Nanobody design against Ziziphus jujuba DUF724 domain-containing protein 3-like

Target sequence: MANRVRPVVEICKKEEGSQEIYYQLGSILDAISNGNSNGQQYCKVEYRVRNADNTTSMVTEVVAASDIRPQPEPPATAEFSVSQKVNVYKNGGWRVGNVTAKVDQLNYIVRFLGSGNEEMFLRHSLRLHQDWVNGNWI

Starting nanobody, numbered sequentially along the chain like the target: QVQLVESGGGLVQPGGSLRLSCAASRSLSNFYIVGWYRQAPGKERESVASHAWYEGPLYADSVKGRFTISRDNAKNTVYLQMNSLKPEDTAVYYCTTRDRVLDELSWGQGTQVTVSS

In silico complex, binder last:
């Protein structure tokens, strides 16, 4: 059971210049009604980003409600296997990649789907990749 | 950027218990990892326990079953319950956090735990 604060959600966003998605952690500020214009629902969200000088700034954004998902419940996973699809926590959000090596009990190498770059990450920075479809985790 | 203040260390006999506390100057929701490291004299600093915000805790094999990490979000405090203490648990214990945006590891100043008869 996570002791994590309940208002955190994941906002599905696209990497710059790519079709690859990542999951930005943030919070819902307001639901925005569009009346009957096209049936789209929007939310005003906020999240922190890292500035070039290693300070942070709060960003406010209007996003489609369909781009927002809850945080997944962690599965009971002790370790990850080579080739396994994972998310890696970096810069305030979860990026998608595959494990390319298990270095030791605490360290894994992951290749990002978007860039193809590899980096070493702590075990706690990894989670299994899950999709949120019609209110269910897959 | 965050201030971490440990307390609860001291001298205890083998088999005894201590509870360490770590008060954080910011809400614990700002950190995706909180944890405890220790350093015995002449040894490298080692991870003892860690707790990611969305999954359960991890422990070093040497303390598993004896130590428990927990957190109280209302008090912005992280705890380490240490039971069945052994002389080899003697060390300075450091509270640590990793900010979920800056991804920087922050350290407290440490609290001494001494296990001896």
């Amino acid at each position: 059971m996570a002791n994590r604060v309940r208002p955190v959600v994941e906002i599905c966003k696209k990497e710059e210049g790519s079709q690859e998605i990542y999951y930005q952690l943030g919070s819902i500020l307001d639901a925005i009604s569009n009346g009957n214009s096209n049936g789209q629902q929007y939310c005003k969200v906020e999240y922190r980003v890292r500035n070039a000088d290693n300070t942070t700034s709060m960003v406010t954004e209007v996003v489609a409600a369909s781009d927002i998902r809850p945080q997944p419940e962690p599965p009971a996973t002790a370790e990850f296997s080579v080739s396994q699809k994972v998310n890696v926590y970096k810069n305030g959000g979860w990026r998608v990649g595959n494990v390319t090596a298990k270095v030791d009990q605490l360290n894994y190498i992951v290749r990002f789907l978007g860039s193809g770059n590899e980096e070493m990450f702590l075990r706690h920075s990894l989670r299994l990749h899950q999709d949120w479809v019609n209110g269910n985790w897959i | 950027q965050v201030q971490l203040v440990e307390s609860g260390g001291g001298l205890v006999q083998p088999g005894g218990s201590l509870r360490l506390s770590c008060a954080a100057s910011r809400s614990l929701s700002n950190f995706y990892i909180v944890g405890w490291y220790r350093q015995a004299p002449g040894k490298e600093r080692e991870s003892v326990a860690s707790h990611a915000w969305y999954e359960g805790p991890l422990y070093a094999d040497s303390v598993k079953g004896r130590f428990t990490i927990s957190r109280d979000n209302a008090k912005n405090t992280v705890y380490l319950q240490m039971n069945s203490l052994k002389p080899e648990d003697t060390a300075v214990y450091y509270c640590t956090t990793r900010d979920r945006v800056l991804d920087e590891l922050s350290w407290g100043q440490g609290t001494q735990v001494t296990v001896s008869s």

All structures and outcomes here are computed predictions of the binding interface, not measurements.

Round 1. The binder substitutions S50E, A52N and G56L are together predicted to be strongly affinity-reducing. In the starting design, all three CDR2 positions face the target's H124: S50 hydrogen-bonds to it, A52 packs against it and G56 grazes it. The variant has no reliable pose. Each new side chain is larger, so crowding around the histidine is plausible, though no single substitution can be blamed. The starting design remains the running best.

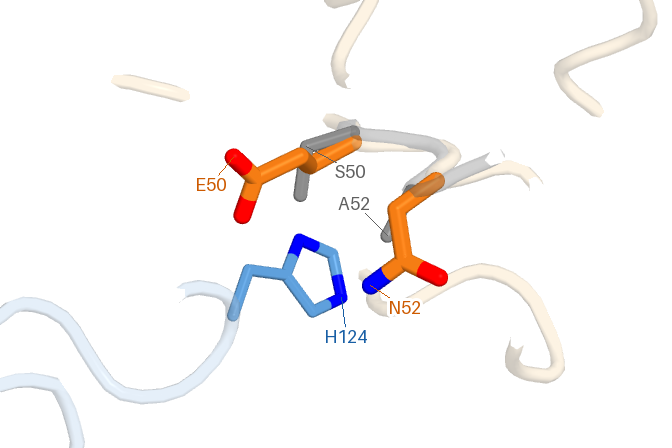
S50E and A52N near target H124, with the variant laid onto the earlier pose; old side chains are gray, new ones orange and target residues blue. Throughout, dashed lines are the polar contacts of just the one model drawn; the description keeps to bonds found in a majority of the models.

Round 2. When I33W, E55D and R100Y go into the binder, predicted affinity falls. I33 in CDR1 packs on target H124, E55 in CDR2 forms a salt bridge with target R123, and R100 in CDR3 holds target Y89 and G92 through backbone hydrogen bonds. Aspartate keeps the charge but shortens its reach, and the aromatics need more room. Either could matter, but the variant cannot be placed with confidence, and the set is dropped.

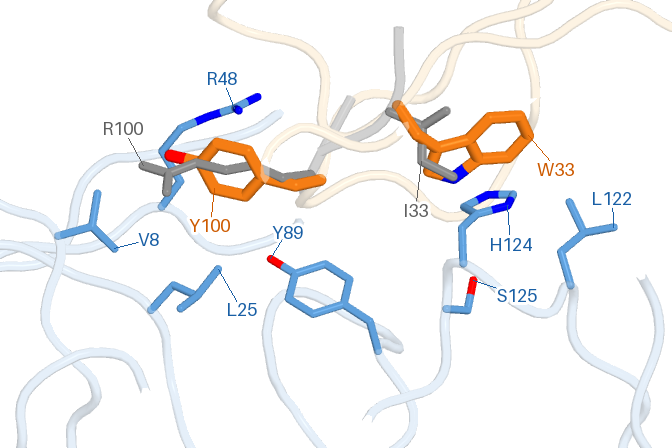
R100Y and I33W, with target residues including Y89, H124 and S125.

Round 3. With W53Y, R100F and V101L, the modelled complex seems much more loosely bound. Beforehand, W53 in CDR2 rests on target L25, R100 on target Y89, and V101 in CDR3 on target R48, V49, R50 and T56. The variant's pose is too uncertain to show which contacts survive or which substitution does the damage. None is kept.

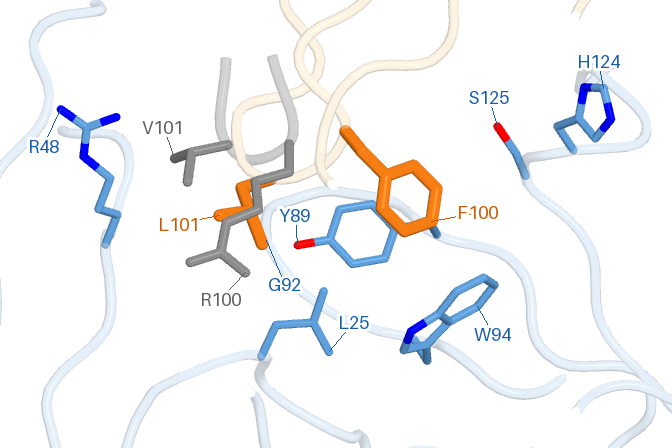
V101L and R100F, with target residues including L25, R48, Y89 and W94.

Round 4. L102E, in CDR3, is classed as affinity-reducing in the prediction. The leucine packs against target R50, N54 and T56, and its backbone hydrogen-bonds to R50. A glutamate might seem a natural partner for that arginine, but no dependable pose emerges to support a salt bridge. Losing the nonpolar packing may cost more than the charge offers, and L102 stays.

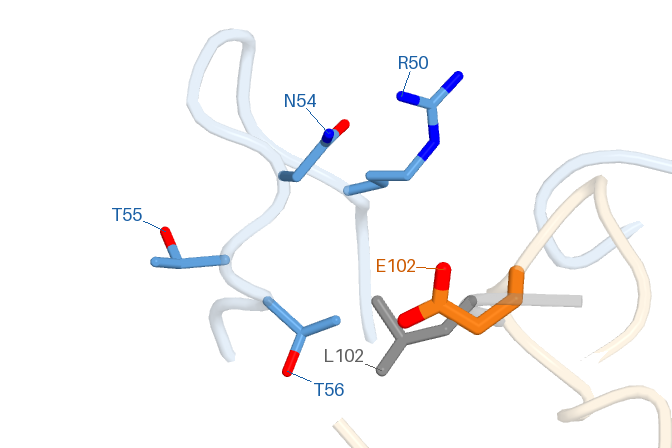
L102E beside target R50, N54, T55 and T56.

Round 5. Putting Y54K into CDR2 raises predicted affinity. The tyrosine packs on target P74, W94 and R127, whereas the lysine only brushes target E73. Elsewhere, binder I33 gains packing on target S125 and framework S47 gains a hydrogen bond to target N107, while binder Y32 loses its hydrogen bond to S125. A positive charge suits the neighboring glutamate, but that contact is faint, so the benefit may come from the binder settling differently. This variant becomes the running best.

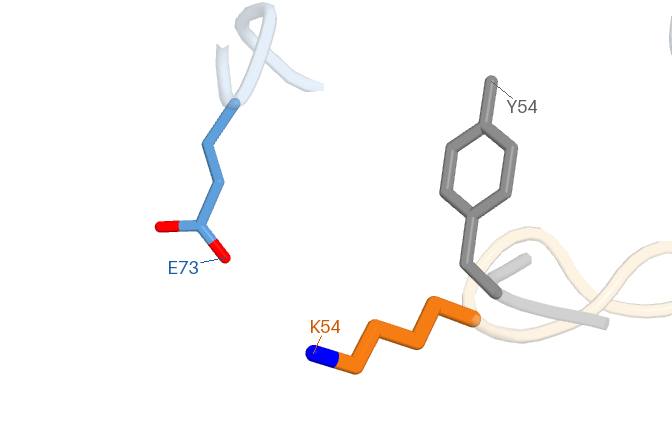
Y54K near target E73, with the old binder laid onto the new pose.

Round 6. With Y59W, R100L and V101L, the predicted complex seems more tightly bound. L100 keeps the arginine's backbone hydrogen bond and packing with target Y89 and adds packing on target W94. Position 101 shifts from target R48 to V8, while W59 in CDR2, like the tyrosine, hardly touches target Q105 and L106. Binder F31 now packs on target V8, L25 and Q71, and binder D103 loses contact with target N91. The leucines appear to suit this largely nonpolar patch, although the credit cannot be divided. All three substitutions are carried forward.

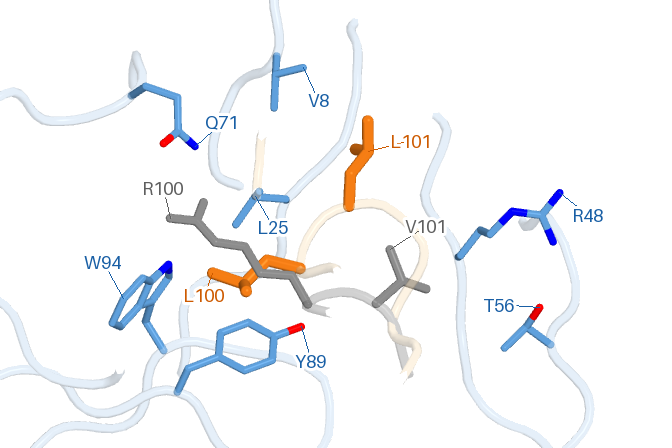
R100L and V101L, with target residues including V8, L25, R48, Y89 and W94.

Round 7. The combination of F31M, S50L and K54R is predicted to be strongly affinity-reducing. In the running best, F31 in CDR1 covers target V8, L25 and Q71, S50 hydrogen-bonds to target H124, and K54 now forms a salt bridge with target E73. Arginine preserves the charge and methionine stays nonpolar, but leucine cannot replace the serine's hydrogen bond. That makes S50L a suspect, though the variant has no trustworthy pose to check. The set is discarded.

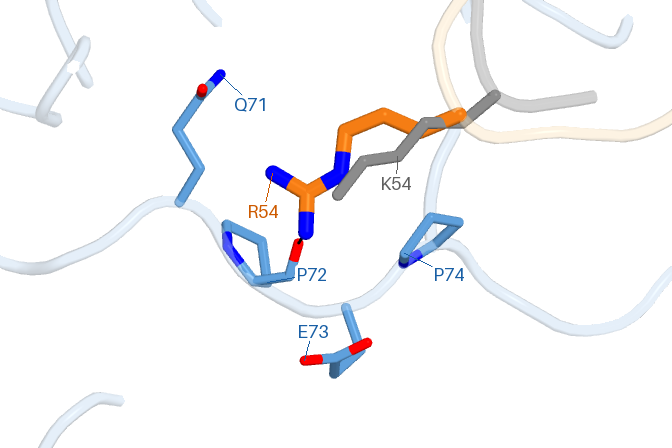
K54R beside target Q71, P72, E73 and P74.

Round 8. When L100G goes into the binder, computed affinity falls sharply. Glycine retains the backbone hydrogen bond to target Y89 but loses the leucine's packing on Y89 and W94. Binder F31 also leaves target L25, and binder R98 leaves Y89. The backbone bond alone appears insufficient: the side chain probably fills space against the aromatic rings and steadies neighboring contacts. L100 is retained.

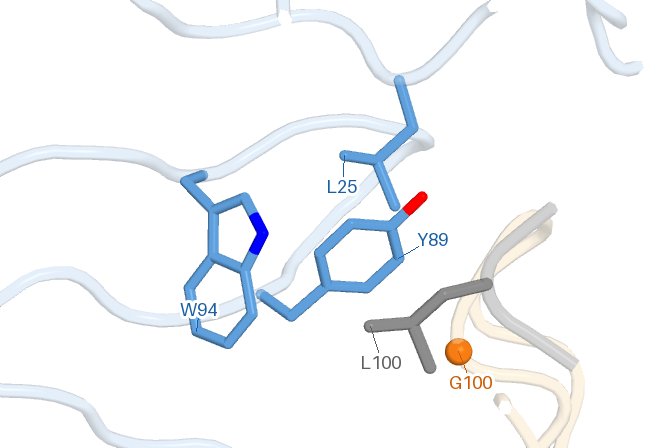
L100G, with target L25, Y89 and W94.

Round 9. With S50I, the modelled complex seems far more loosely bound. The serine's hydrogen bond to target H124 is impossible for isoleucine, which is also bulkier, and the variant finds no convincing pose. Because this substitution stands alone, it shows that a change at position 50 could be enough to account for the losses in rounds 1 and 7. The running best is unchanged.

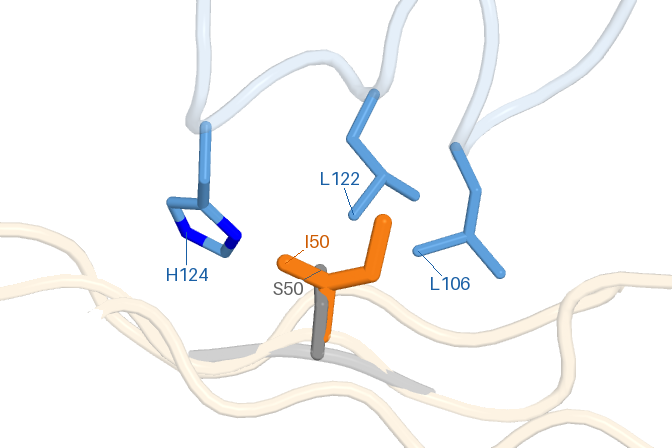
S50I near target L106, L122 and H124, with the variant laid onto the earlier pose.

Round 10. S50V is also classed as strongly affinity-reducing in the prediction. Valine is closer to serine in size, but it is branched and has no hydroxyl for target H124, and again the pose is uncertain. A need for a small hydrogen-bonding side chain would fit all the variants here, including the polar but longer glutamate. S50 stays.

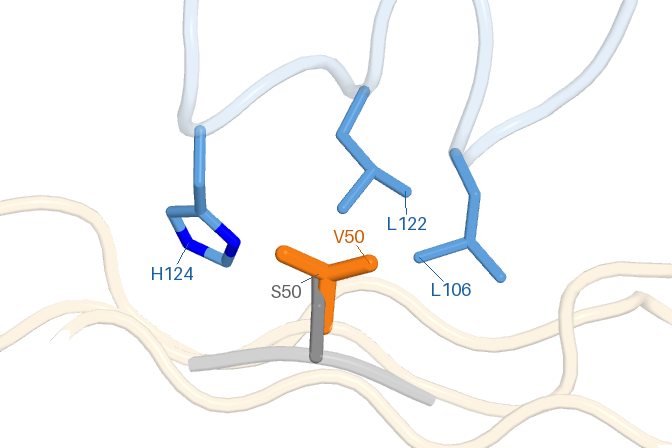
S50V near target L106, L122 and H124, with the variant laid onto the earlier pose.

Round 11. Putting L100A into the binder lowers predicted affinity steeply. A methyl group is unlikely to span the space that leucine fills against target Y89 and W94. No reliable pose is available to confirm this, but the result agrees with the glycine variant and suggests that loop flexibility was not the only problem there. The leucine is kept.

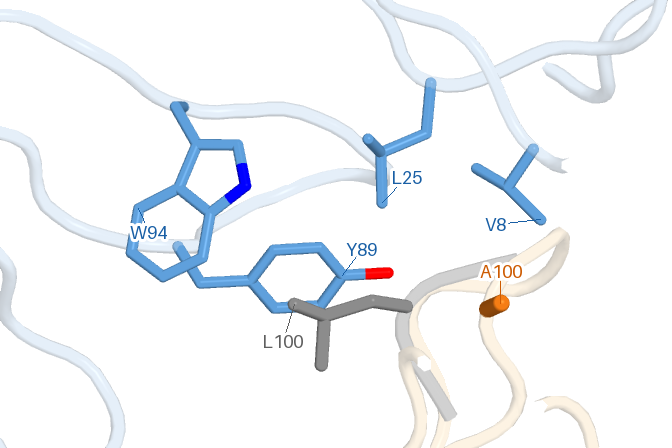
L100A, with target V8, L25, Y89 and W94.

Round 12. With F31P, the computed complex seems more tightly bound. Proline keeps the phenylalanine's contact with target V8 but gives up L25 and Q71. Other binder residues take these over, with L100 packing on L25 and W53 on Q71, and E55 gains packing on target P74. The smaller residue may let its neighbors move closer, and its ring may also stiffen CDR1. This variant becomes the running best.

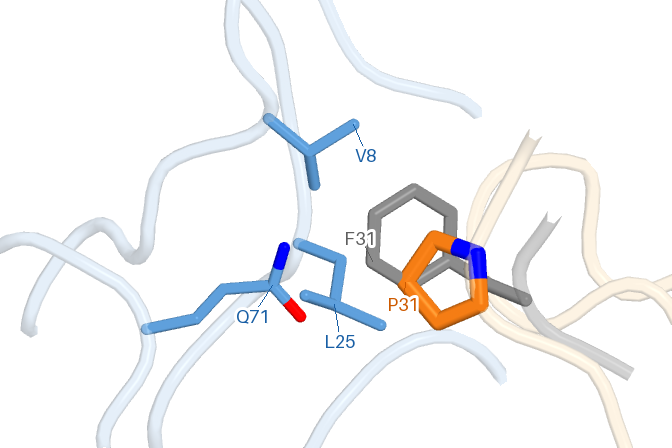
F31P beside target V8, L25 and Q71.

Round 13. Together, G56Q, L101Y and D103G are predicted to be strongly affinity-reducing. Q56 keeps the backbone hydrogen bond to target H124. Y101 holds target L25 and makes hydrogen bonds to Q71 and Y89, but loses the leucine's packing on V8 and G26. In CDR3, D103 forms a salt bridge with target R50, hydrogen-bonds to R50 and Y89, and packs on N91 and G92; glycine merely grazes Y89. Binder W53, K54 and E55 also lose packing on target Q71 or P74, though binder L58 gains L106. Removing the aspartate is a likely cost, but it is not tested alone. The set is dropped.

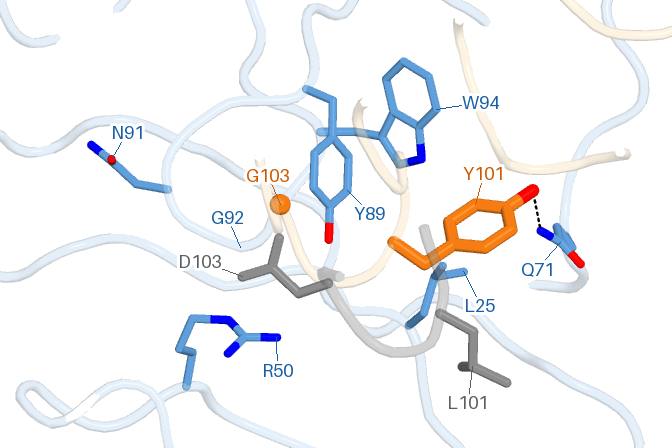
L101Y and D103G, with target residues including L25, R50, Q71, Y89 and N91.

Round 14. When I33L, L101F and L102N go into the binder, predicted affinity falls. L33 still packs on target H124 and S125, and F101 still packs on target V8, L25 and G26. Position 102 trades packing on target R48 for a hydrogen bond to it. That exchange may be unfavorable, as a preference for nonpolar contact would also fit L102E, but the other substitutions could fit less well despite keeping their partners. None is carried forward.

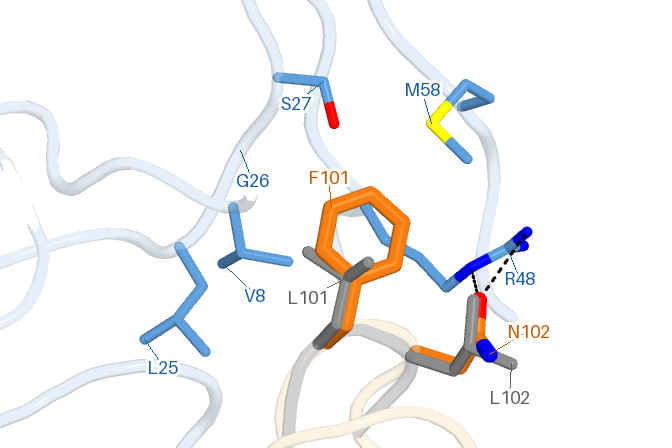
L101F and L102N, with target residues including V8, L25, G26 and R48.

Round 15. With H51L, the modelled complex seems about as tightly bound as the running best. Both histidine and leucine at this CDR2 position only skim target H124, so the side chain probably contributes little to the interface. Binder L100 loses its packing on target L25 without an evident penalty. H51 is kept.

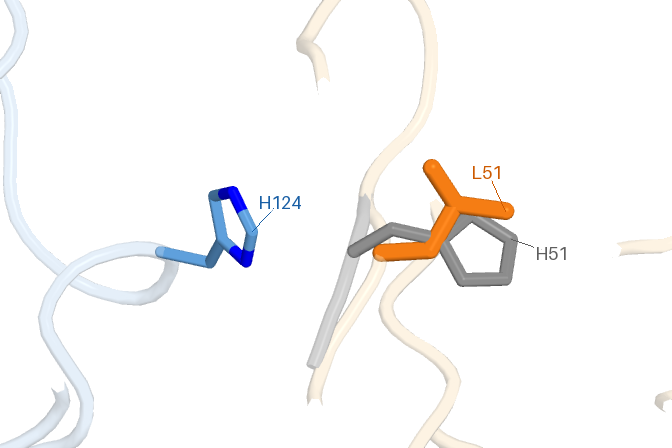
H51L near target H124.

Round 16. P57Q, in CDR2, is classed as affinity-reducing in the prediction. Neither residue makes more than marginal contact with target H124, so the local contacts do not explain the result. Farther away, binder L100 loses packing on target L25 and W94, while binder D103 gains a hydrogen bond to the backbone of target G92. Proline may help by holding a loop shape that positions the whole binder, and it stays.

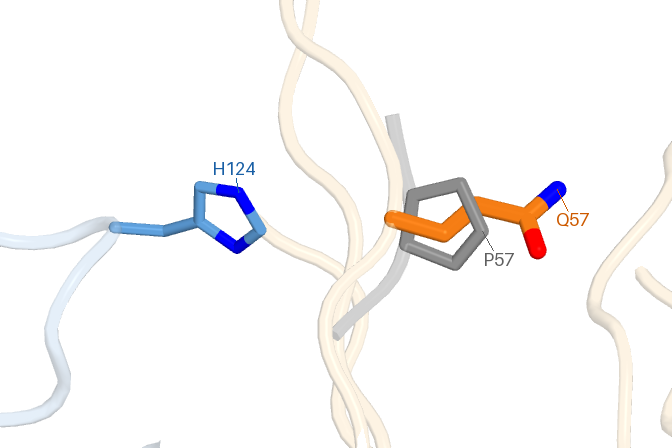
P57Q near target H124.

Round 17. Putting I33Y, A52H and W53Y into the binder makes predicted affinity fall sharply. In the running best, I33 packs on target H124 and S125, A52 on H124, and W53 on target Q71. Placing rings at both 33 and 52 may overfill the space around the histidine, but the pose is unreliable and W53Y could also contribute. The running best stands.

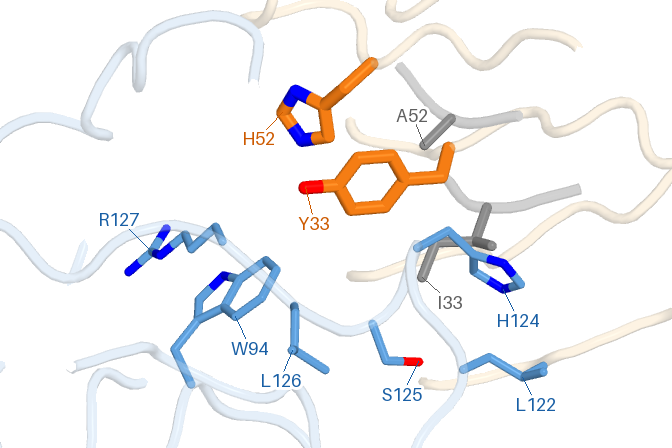
I33Y and A52H, with target residues including W94, H124, S125 and R127.

Round 18. With L100Y, the computed complex seems much more loosely bound. Tyrosine keeps the backbone hydrogen bond to target Y89 and the packing on Y89 and W94, but loses L25. Binder L101 also leaves target G26, and binder D103 loses its hydrogen bond to Y89 and its packing on N91. The ring probably fits poorly enough to displace neighboring CDR3 residues, which would also be consistent with the aromatics at this position in rounds 2 and 3. L100 is retained.

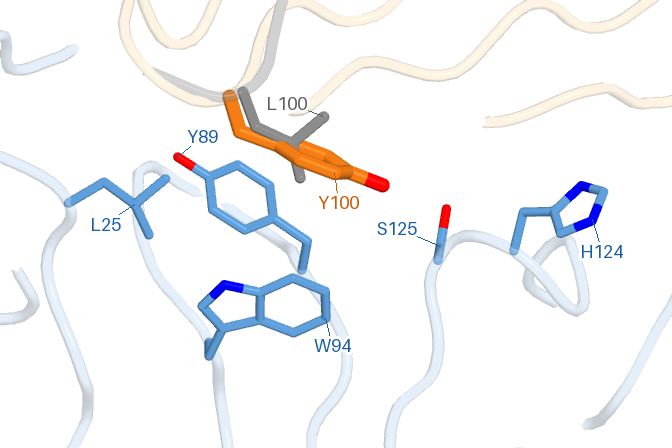
L100Y, with target L25, Y89, W94, H124 and S125.

The best design overall comes from round 12 and carries F31P, Y54K, Y59W, R100L and V101L. It has a confidently modelled interface and is predicted to bind far better than the starting nanobody.

Final sequence: QVQLVESGGGLVQPGGSLRLSCAASRSLSNPYIVGWYRQAPGKERESVASHAWKEGPLWADSVKGRFTISRDNAKNTVYLQMNSLKPEDTAVYYCTTRDLLLDELSWGQGTQVTVSS

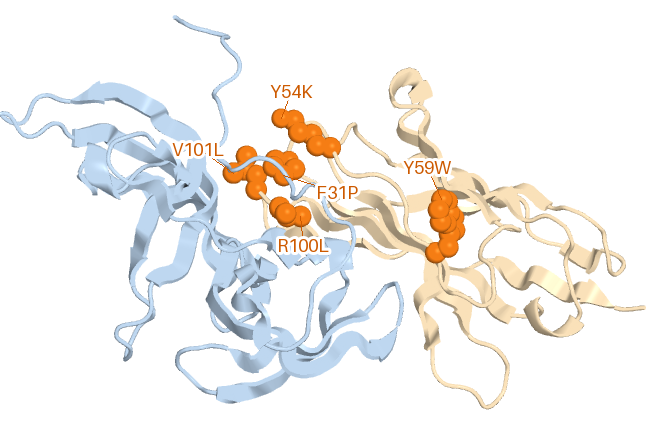
The whole final complex, with the target in pale blue, the binder in pale orange and the side chains that differ from the start as orange spheres.

Around target H124, the predictions favor compact binder side chains. S50 supplies a hydrogen bond, A52 and I33 pack against the histidine, and G56 binds it through the backbone. Nearby, they favor complementary charges, with binder E55 paired with target R123 and binder K54 with target E73, while binder W53 covers target Q71.

On the patch formed by target V8, L25, Y89 and W94, the predictions favor medium-sized nonpolar residues: leucines at binder positions 100 and 101, with proline at 31. Beside them, binder L102 packs on target R48, and the acidic D103 links target R50 and Y89.

The clearest things to avoid are branched nonpolar residues at binder position 50, and either tiny residues or tyrosine at 100. Glutamate at 102 and glutamine in place of P57 are also disfavored. The case against enlarging 33, 52 or 56, or removing D103, is less certain, because those changes appear only in combinations.